Mutations in a nanobody directed against ribonuclease VapC

The site on ribonuclease VapC from Verrucomicrobiota posed a problem of mixed chemistry. Its helices and loops placed leucine, proline and aromatic side chains beside charged residues and exposed backbone, so a binder had to cover nonpolar surface without leaving buried polar groups unpaired. Every structure and binding outcome described here was computed, not measured.

Target sequence: MILDTCALLWLPSGDPRLTPQARERLAAERTVSFCAISAFEIALKVRDRKLELPLPPARWVRAMVDHYGLTEIPLDAELCAAAAALPPYHRDPADRFIIAAAQRLRLPVVTVDQRFAAYGVELVH

Starting nanobody sequence: QVQLQESGGGLVQAGGSLRLSCAASGSTFVLNWMGWYRQAPGKQREFVAISLGSNEYYAGSVKGRFTISRDNAKNTVYLQMNSLEPEDTAVYYCNVWLLGKNYWGQGTQVTVSA

Here is the predicted structure of the unmutated complex.
């Protein structure tokens, strides 16, 4: 199961937009992943003062990986090309990487963004 | 609406110890991220220690001397400060990070005399 950027932020903050059902399913999962592009998006939001973090973004992400046992999905050339080639149902570059990763790995995405479903990705929310 | 109350600050001689406490109230959400920061006169507020569930993270300058701990039943976080140095003199602030926002206590003064 792959966390989108919002779900990654909601997990440690106790945000109810990550539902009890989603939290229960996450706790039952053997492997919970996030795409490396989410770290970039978080760092931009912090730089732009659209998000507060208690640590610098890179240290915050490392704490999340350590605490929740997260698996980072790296951006390789094949993933980047796949994200660029996606049909234009969803235009946010960061989300396109997450969609491409979910398609390659055949994993559901923890997200509230219904546009992910247009790519045949299972949503958990 | 999270309210934080620090206690345990004071004056201590170099090499001494203090224990800070911070009680959190007013939240209906789980307080997973709790921590300590400090601000010395004329300096920016800096990270000291963070508790995230059962994990602990420390600034390099305090690692091995300070220990963060928590009591989830009381929504309380502690900072045990050992081998205190004059450079540890600062106002110490309790922190909660919740729903993408930082919440701060009023601060408690720690003064370490030579």
């Amino acid at each position: 199961m792959i966390l989108d950027t919002c779900a990654l932020l909601w997990l440690p903050s106790g945000d109810p937009r990550l539902t009890p059902q989603a939290r229960e399913r996450l706790a039952a999962e053997r492997t919970v992943s996030f795409c490396a592009i989410s770290a970039f998006e978080i760092a931009l939001k912090v730089r732009d003062r659209k998000l507060e973090l208690p640590l610098p973004p890179a240290r915050w992400v490392r704490a999340m990986v350590d605490h929740y046992g997260l698996t980072e999905i790296p951006l390789d050339a094949e993933l980047c090309a796949a994200a660029a080639a996606l049909p234009p149902y969803h235009r946010d570059p960061a989300d396109r990487f997450i969609i491409a990763a979910a398609q390659r790995l055949r994993l559901p995405v923890v997200t509230v963004d219904q546009r992910f479903a247009a790519y045949g990705v299972e949503l958990v929310h | 609406q999270v309210q934080l109350q620090e206690s345990g600050g004071g004056l201590v001689q170099a090499g001494g110890s203090l224990r800070l406490s911070c009680a959190a109230s007013g939240s209906t959400f789980v307080l997973n991220w709790m921590g300590w920061y400090r601000q010395a006169p004329g300096k920016q507020r800096e990270f000291v220690a963070i508790s995230l569930g059962s994990n602990e993270y420390y600034a390099g300058s305090v690692k091995g001397r300070f220990t963060i701990s928590r009591d989830n039943a009381k929504n309380t976080v502690y900072l045990q400060m050992n081998s205190l140095e004059p450079e540890d003199t600062a106002v110490y602030y309790c922190n909660v990070w919740l729903l993408g926002k930082n919440y701060w206590g009023q601060g408690t003064q720690v003064t370490v005399s030579a």

Residues were numbered sequentially along each chain, not by an antibody scheme. Each round mutated the parent sequence, meaning the best nanobody so far.

In round 1, mutation of leucine 52 to aspartate in CDR2 was predicted to be severely damaging. Leu52 had rested against target His67 and hydrogen-bonded to it through the backbone, whereas the variant could not be placed reliably on the target. Replacing a nonpolar contact with a charge that is costly to bury was a plausible cause.

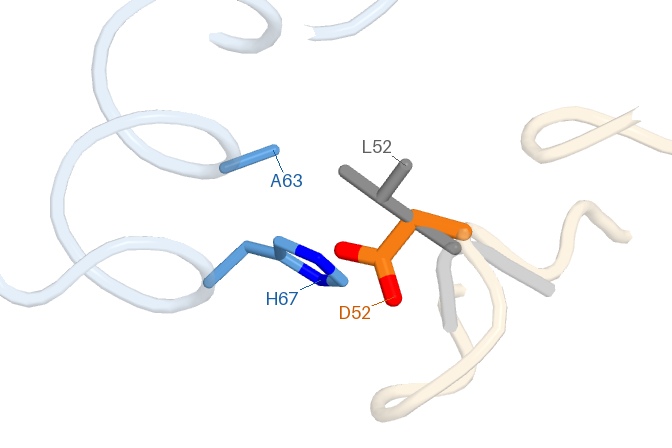
Leucine 52 to aspartate near target Ala63 and His67, with the old side chain gray, the new one orange and target residues blue. Dashes in these pictures mark polar contacts in a single prediction; the text counts only contacts that most of the models share.

Round 2 combined tryptophan 97 to serine and lysine 101 to tyrosine in CDR3, and predicted affinity fell sharply. Trp97 had covered target Pro12, Ser13, Leu53, Pro54 and Trp60 and hydrogen-bonded to the Glu52 backbone, while Lys101 had only grazed target Glu52. No dependable binding mode remained. Loss of the large ring was the likelier cause, although the mutations were not separated.

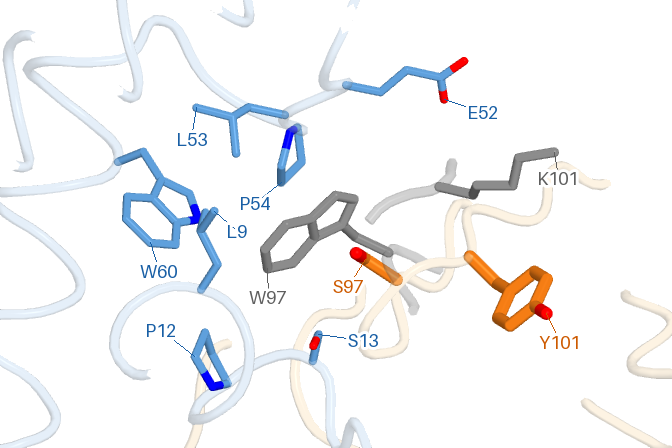
Tryptophan 97 to serine and lysine 101 to tyrosine, overlaid on the parent's pose near target Glu52, Pro54 and Trp60.

In round 3, tryptophan 33 to phenylalanine in CDR1 was predicted to be tolerated, and the parent sequence was retained. The smaller ring kept target Pro54 and Trp60 and exchanged Leu55 for Pro12. Binder Ile50 and Leu52 gained contact with target Pro54 and Ala63, respectively, suggesting that neighbouring residues made up for the lost bulk.

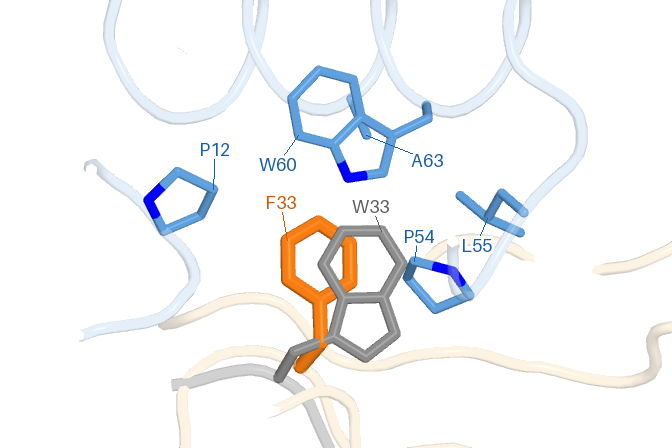
Tryptophan 33 to phenylalanine among target Pro12, Pro54, Leu55 and Trp60.

Round 4 paired asparagine 32 to alanine in CDR1 with leucine 98 to tryptophan in CDR3, and predicted affinity fell. Ala32 still met target Pro12 but lacked the asparagine's hydrogen bond to target Tyr68. Trp98 made fuller contact with target Ser13 than leucine had, apparently without enough benefit to compensate.

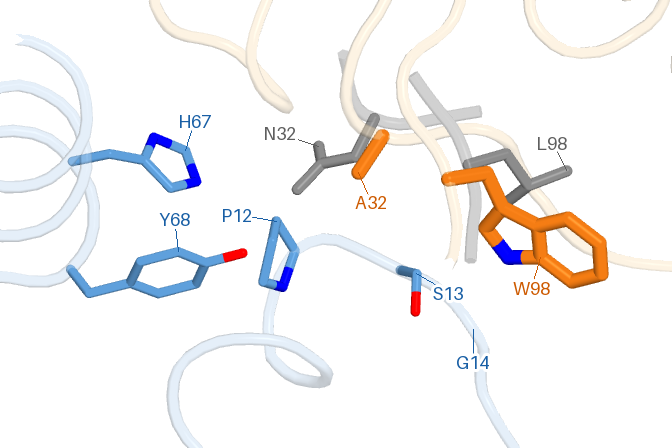
Asparagine 32 to alanine and leucine 98 to tryptophan near target Pro12, Ser13 and Tyr68.

Round 5 introduced leucine 31 to aspartate in CDR1, leucine 52 to phenylalanine in CDR2 and glycine 100 to leucine in CDR3. The combination was predicted to be advantageous and became the parent sequence. Phe52 reached beyond target His67 to Pro12 and Tyr68. Leu100 settled against target Leu9 and Ser13, whereas glycine had merely brushed Leu51 and Glu52. Asp31 lightly touched target Pro12, binder Ile50 gained target Pro54, and binder Phe29 left target Pro16. Broader nonpolar coverage probably helped, but no single mutation could be credited.

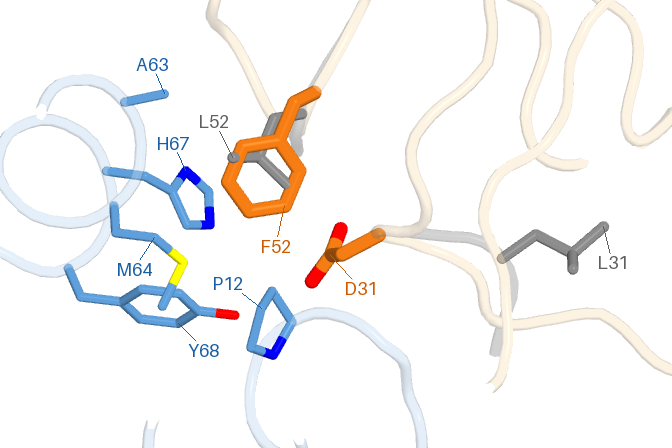
Leucine 52 to phenylalanine and leucine 31 to aspartate beside target Pro12, His67 and Tyr68.

In round 6, phenylalanine 52 to alanine and asparagine 55 to methionine in CDR2, with asparagine 102 to glutamate in CDR3, were predicted to be highly damaging. The complex could no longer be modelled with confidence. Alanine removed the ring that had spanned target Pro12, His67 and Tyr68, and Glu102 put a negative charge where asparagine had bonded to target Glu52 and the Leu53 backbone. Either could have contributed; Asn55 had made only marginal contacts.

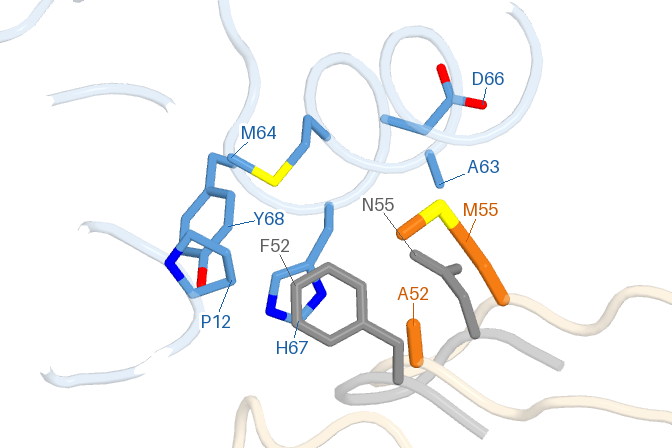
Phenylalanine 52 to alanine and asparagine 55 to methionine near target Pro12, Asp66, His67 and Tyr68.

Round 7 tested phenylalanine 52 to leucine with tryptophan 97 to arginine, and predicted affinity fell steeply. No reliable placement emerged. Since leucine had been compatible with the starting complex, suspicion fell on arginine, a flexible, charged substitute for a ring lying against target Leu53, Pro54 and Trp60.

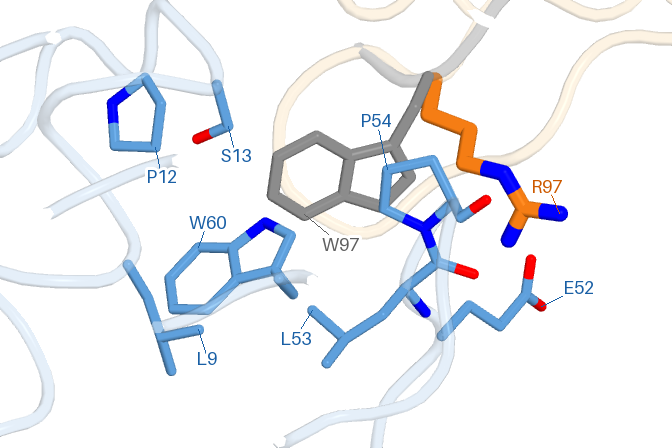
Tryptophan 97 to arginine, overlaid on the parent's pose near target Leu53, Pro54 and Trp60.

In round 8, lysine 101 to asparagine was predicted to be severely damaging. The lysine's faint contact with target Glu52 disappeared, which hardly explained so large an effect. Elsewhere, framework Tyr37 lost its hydrogen bond to the target Pro54 backbone, framework Phe47 left target Leu55, and binder Trp97 left target Pro12. Binder Asp31 gained hydrogen bonds to target His67 and Tyr68. These scattered changes suggested that the whole nanobody had shifted.

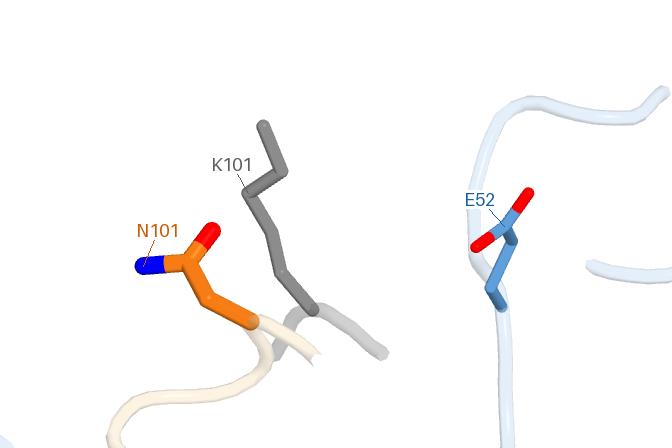
Lysine 101 to asparagine beside target Glu52.

Round 9 changed tyrosine 58 to glutamate in CDR2; predicted affinity held steady, and the mutation was not kept. Both residues only skimmed target Arg59, and the added negative charge formed no evident salt bridge with it.

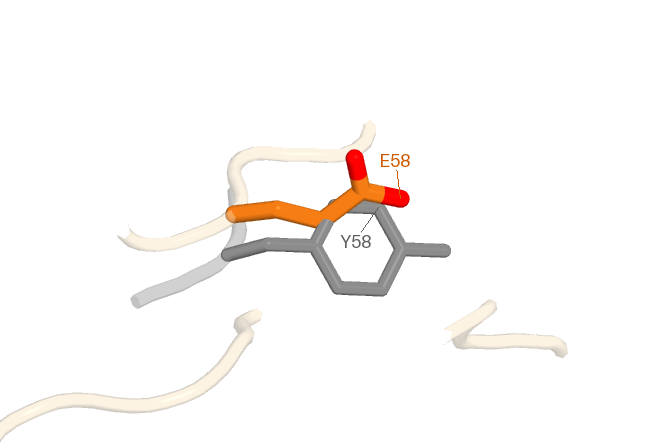
Tyrosine 58 to glutamate, with no target residue close enough to be drawn.

In round 10, serine 54 to aspartate in CDR2 was predicted to be tolerated but was not adopted. Either residue sat at the margin of target His67, where a charge could presumably stay hydrated. A new hydrogen bond from the binder's Tyr58 backbone to target Arg59 brought no clear benefit.

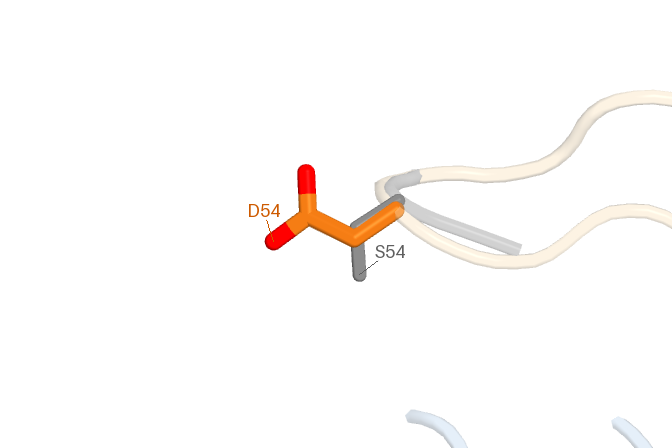
Serine 54 to aspartate, with no target residue near enough to appear.

Round 11 combined asparagine 32 to alanine, leucine 100 to methionine and asparagine 102 to leucine, leaving predicted affinity about level and the parent sequence in place. Position 32 had no persistent contact before or after. Met100 kept target Leu9 and traded Ser13 for Trp10, while Leu102 replaced hydrogen bonds with packing against target Glu52 and Pro54. Binder Trp33 and Leu99 lost target Leu55 and Asp15, respectively. Gains and losses appeared to balance.

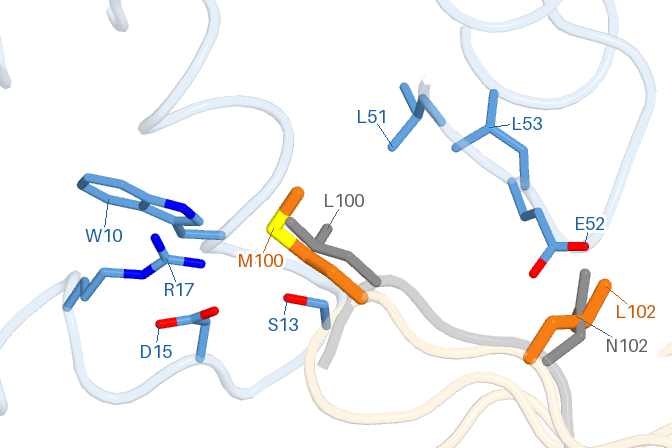
Leucine 100 to methionine and asparagine 102 to leucine near target Trp10, Ser13 and Glu52.

In round 12, tyrosine 58 to aspartate, tryptophan 97 to methionine and leucine 98 to asparagine were together predicted to be strongly damaging. The variant had no trustworthy bound arrangement. Tyr58 and Leu98 had been peripheral, so the result suggested that even a nonpolar methionine could not replace the broad face of Trp97 and its hydrogen bond to the target Glu52 backbone.

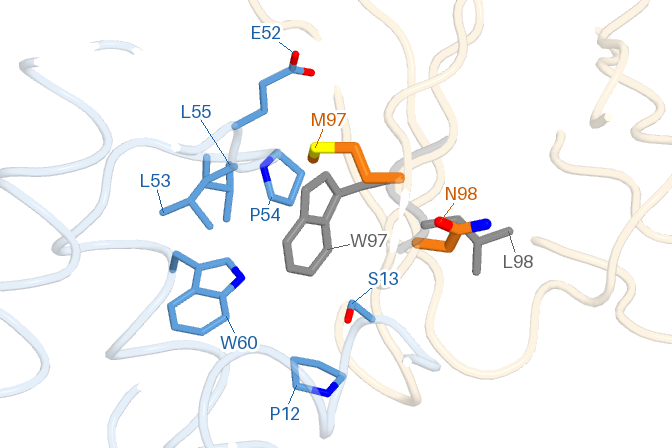
Tryptophan 97 to methionine and leucine 98 to asparagine, overlaid on the parent's pose near target Ser13, Pro54 and Trp60.

Round 13 brought threonine 28 to aspartate and asparagine 32 to glutamine in CDR1, along with phenylalanine 52 to leucine. The set was predicted to be tolerated and was not carried forward. Leu52 kept target His67 but gave up Pro12 and Tyr68, and position 28 stayed out of contact. Gln32 edged toward target Pro12, Ser13 and Gly14, and the binder's Tyr58 backbone bonded to target Arg59, possibly offsetting the lost ring.

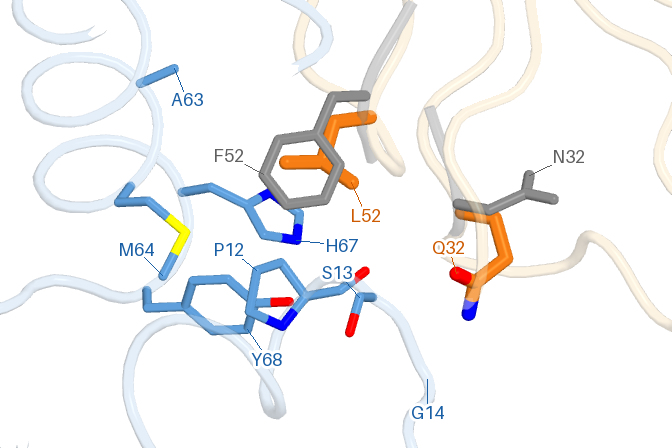
Phenylalanine 52 to leucine and asparagine 32 to glutamine near target Pro12, Ser13, His67 and Tyr68.

Round 14 paired tyrosine 57 to tryptophan in CDR2 with leucine 99 to glutamine in CDR3. Predicted affinity rose, and both entered the parent sequence. Trp57 lay on target Ala63, as tyrosine had. Gln99 preserved a backbone-to-backbone hydrogen bond with target Ser13 and moved from Asp15 to Pro16, while binder Trp33 lost target Leu55. The larger ring may have covered the helix better, or glutamine may have suited the polar loop; the contacts did not settle this.

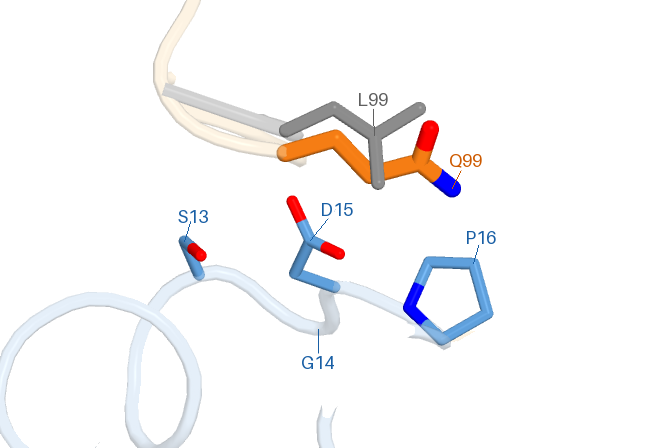
Leucine 99 to glutamine beside target Ser13, Gly14, Asp15 and Pro16.

In round 15, phenylalanine 52 to leucine and tryptophan 57 to tyrosine were predicted to be damaging. Both new residues touched and hydrogen-bonded to target His67, giving up Pro12, Tyr68 and Ala63 between them. Binder Trp33 regained target Leu55 but lost a hydrogen bond to the Pro12 backbone, and binder Leu100 left target Ser13. The added bonds apparently did not repay the narrower coverage.

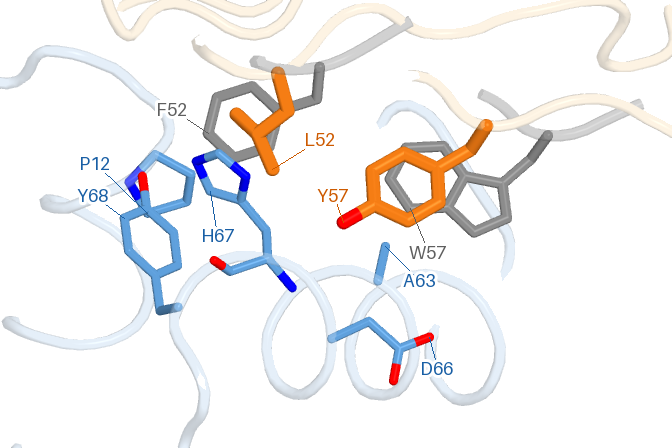
Phenylalanine 52 to leucine and tryptophan 57 to tyrosine near target Pro12, Ala63, His67 and Tyr68.

Round 16 tested phenylalanine 52 to asparagine with leucine 100 to glutamine, and predicted affinity fell greatly. Asn52 hydrogen-bonded to target His67 but no longer covered Pro12 or Tyr68. Gln100 lay against target Leu9 and Leu51, and binder Trp33 lost its bond to the target Pro12 backbone. Polar amides were probably poor replacements on these largely nonpolar patches, although their separate effects were unknown.

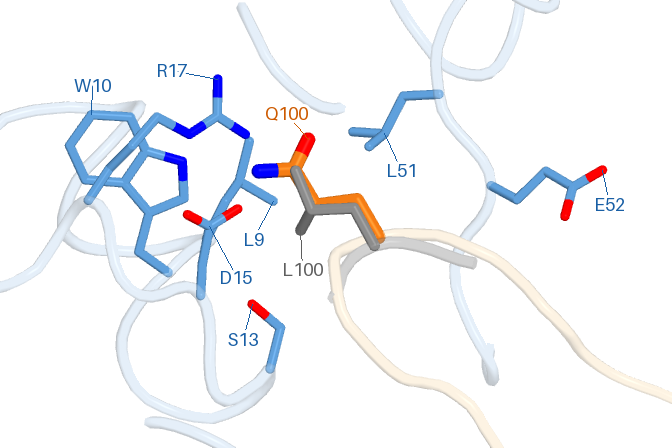
Leucine 100 to glutamine near target Leu9, Ser13 and Leu51.

In round 17, serine 54 to leucine and leucine 98 to glutamine were predicted to be tolerated, without displacing the parent sequence. Position 54 still only brushed target His67, and position 98 kept a light touch on target Ser13 while losing Gly14. Both seemed too peripheral for their polarity to matter much.

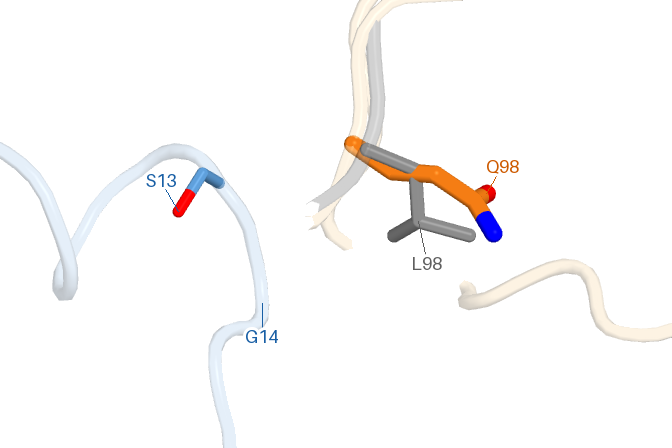
Leucine 98 to glutamine beside target Ser13 and Gly14.

In round 18, tryptophan 33 to phenylalanine was predicted to be advantageous and was adopted. Phe33 kept target Pro54, Trp60 and Ala63 and gained Leu55, giving up both packing and a hydrogen bond at Pro12. Binder Asp31 gained hydrogen bonds to the target Ser13 backbone and His67, and binder Phe52 reached target Ala63. In exchange, binder Asn55 and Gln99 lost their bonds to target His67 and Ser13, respectively, and binder Trp97 stopped packing against that serine. The same mutation had been neutral in round 3, so its benefit apparently depended on the mutations acquired since.

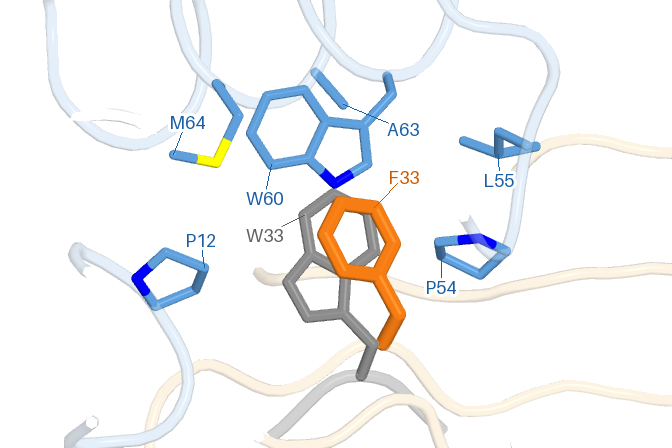
Tryptophan 33 to phenylalanine among target Pro12, Pro54, Leu55, Trp60 and Ala63.

The round 18 design was the best overall, with a confidently modelled interface and a predicted affinity far above that of the start. It carried Asp31, Phe33, Phe52, Trp57, Gln99 and Leu100.

Final sequence: QVQLQESGGGLVQAGGSLRLSCAASGSTFVDNFMGWYRQAPGKQREFVAISFGSNEWYAGSVKGRFTISRDNAKNTVYLQMNSLEPEDTAVYYCNVWLQLKNYWGQGTQVTVSA

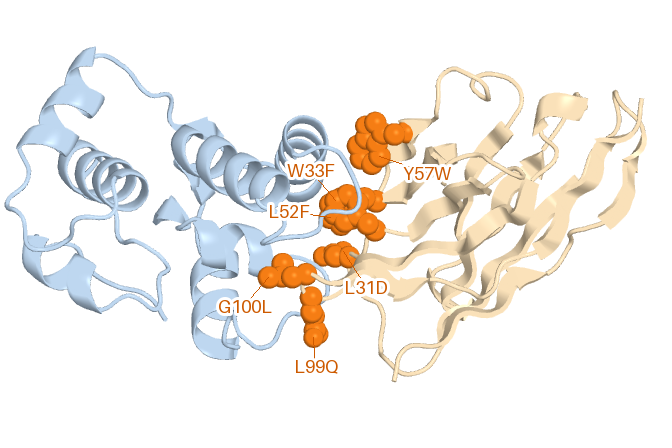
The whole final complex, with the target pale blue, the binder pale orange and side chains that differ from the start as orange spheres.

Overall, the predictions favored aromatic coverage of the target's nonpolar surface, bordered by hydrogen bonds. Binder Trp97 covered target Leu53, Pro54 and Trp60 while bonding to the Glu52 backbone, and every variant lacking it fared far worse, though each carried other mutations. Phenylalanine suited position 52, spanning target Pro12, Ala63, Met64, His67 and Tyr68, although leucine was tolerated in one combination. In the final background, phenylalanine was also preferred at position 33, over target Pro54, Leu55 and Trp60, with binder Tyr37, Phe47, Ile50 and Trp57 around the same patch. Position 100 appeared to suit a nonpolar chain, leucine or methionine, near target Leu9. Among the binder's polar residues, Asp31 bonded to target Ser13, His67 and Tyr68, and Gln99 met target Asp15 and Arg17.

The predictions disfavored designs that replaced Trp97 or put a small or polar residue at position 52. They also disfavored asparagine in place of Lys101, despite that lysine's slight contact with the target. Peripheral binder positions 54 and 58 accepted substitutions but offered no predicted gain.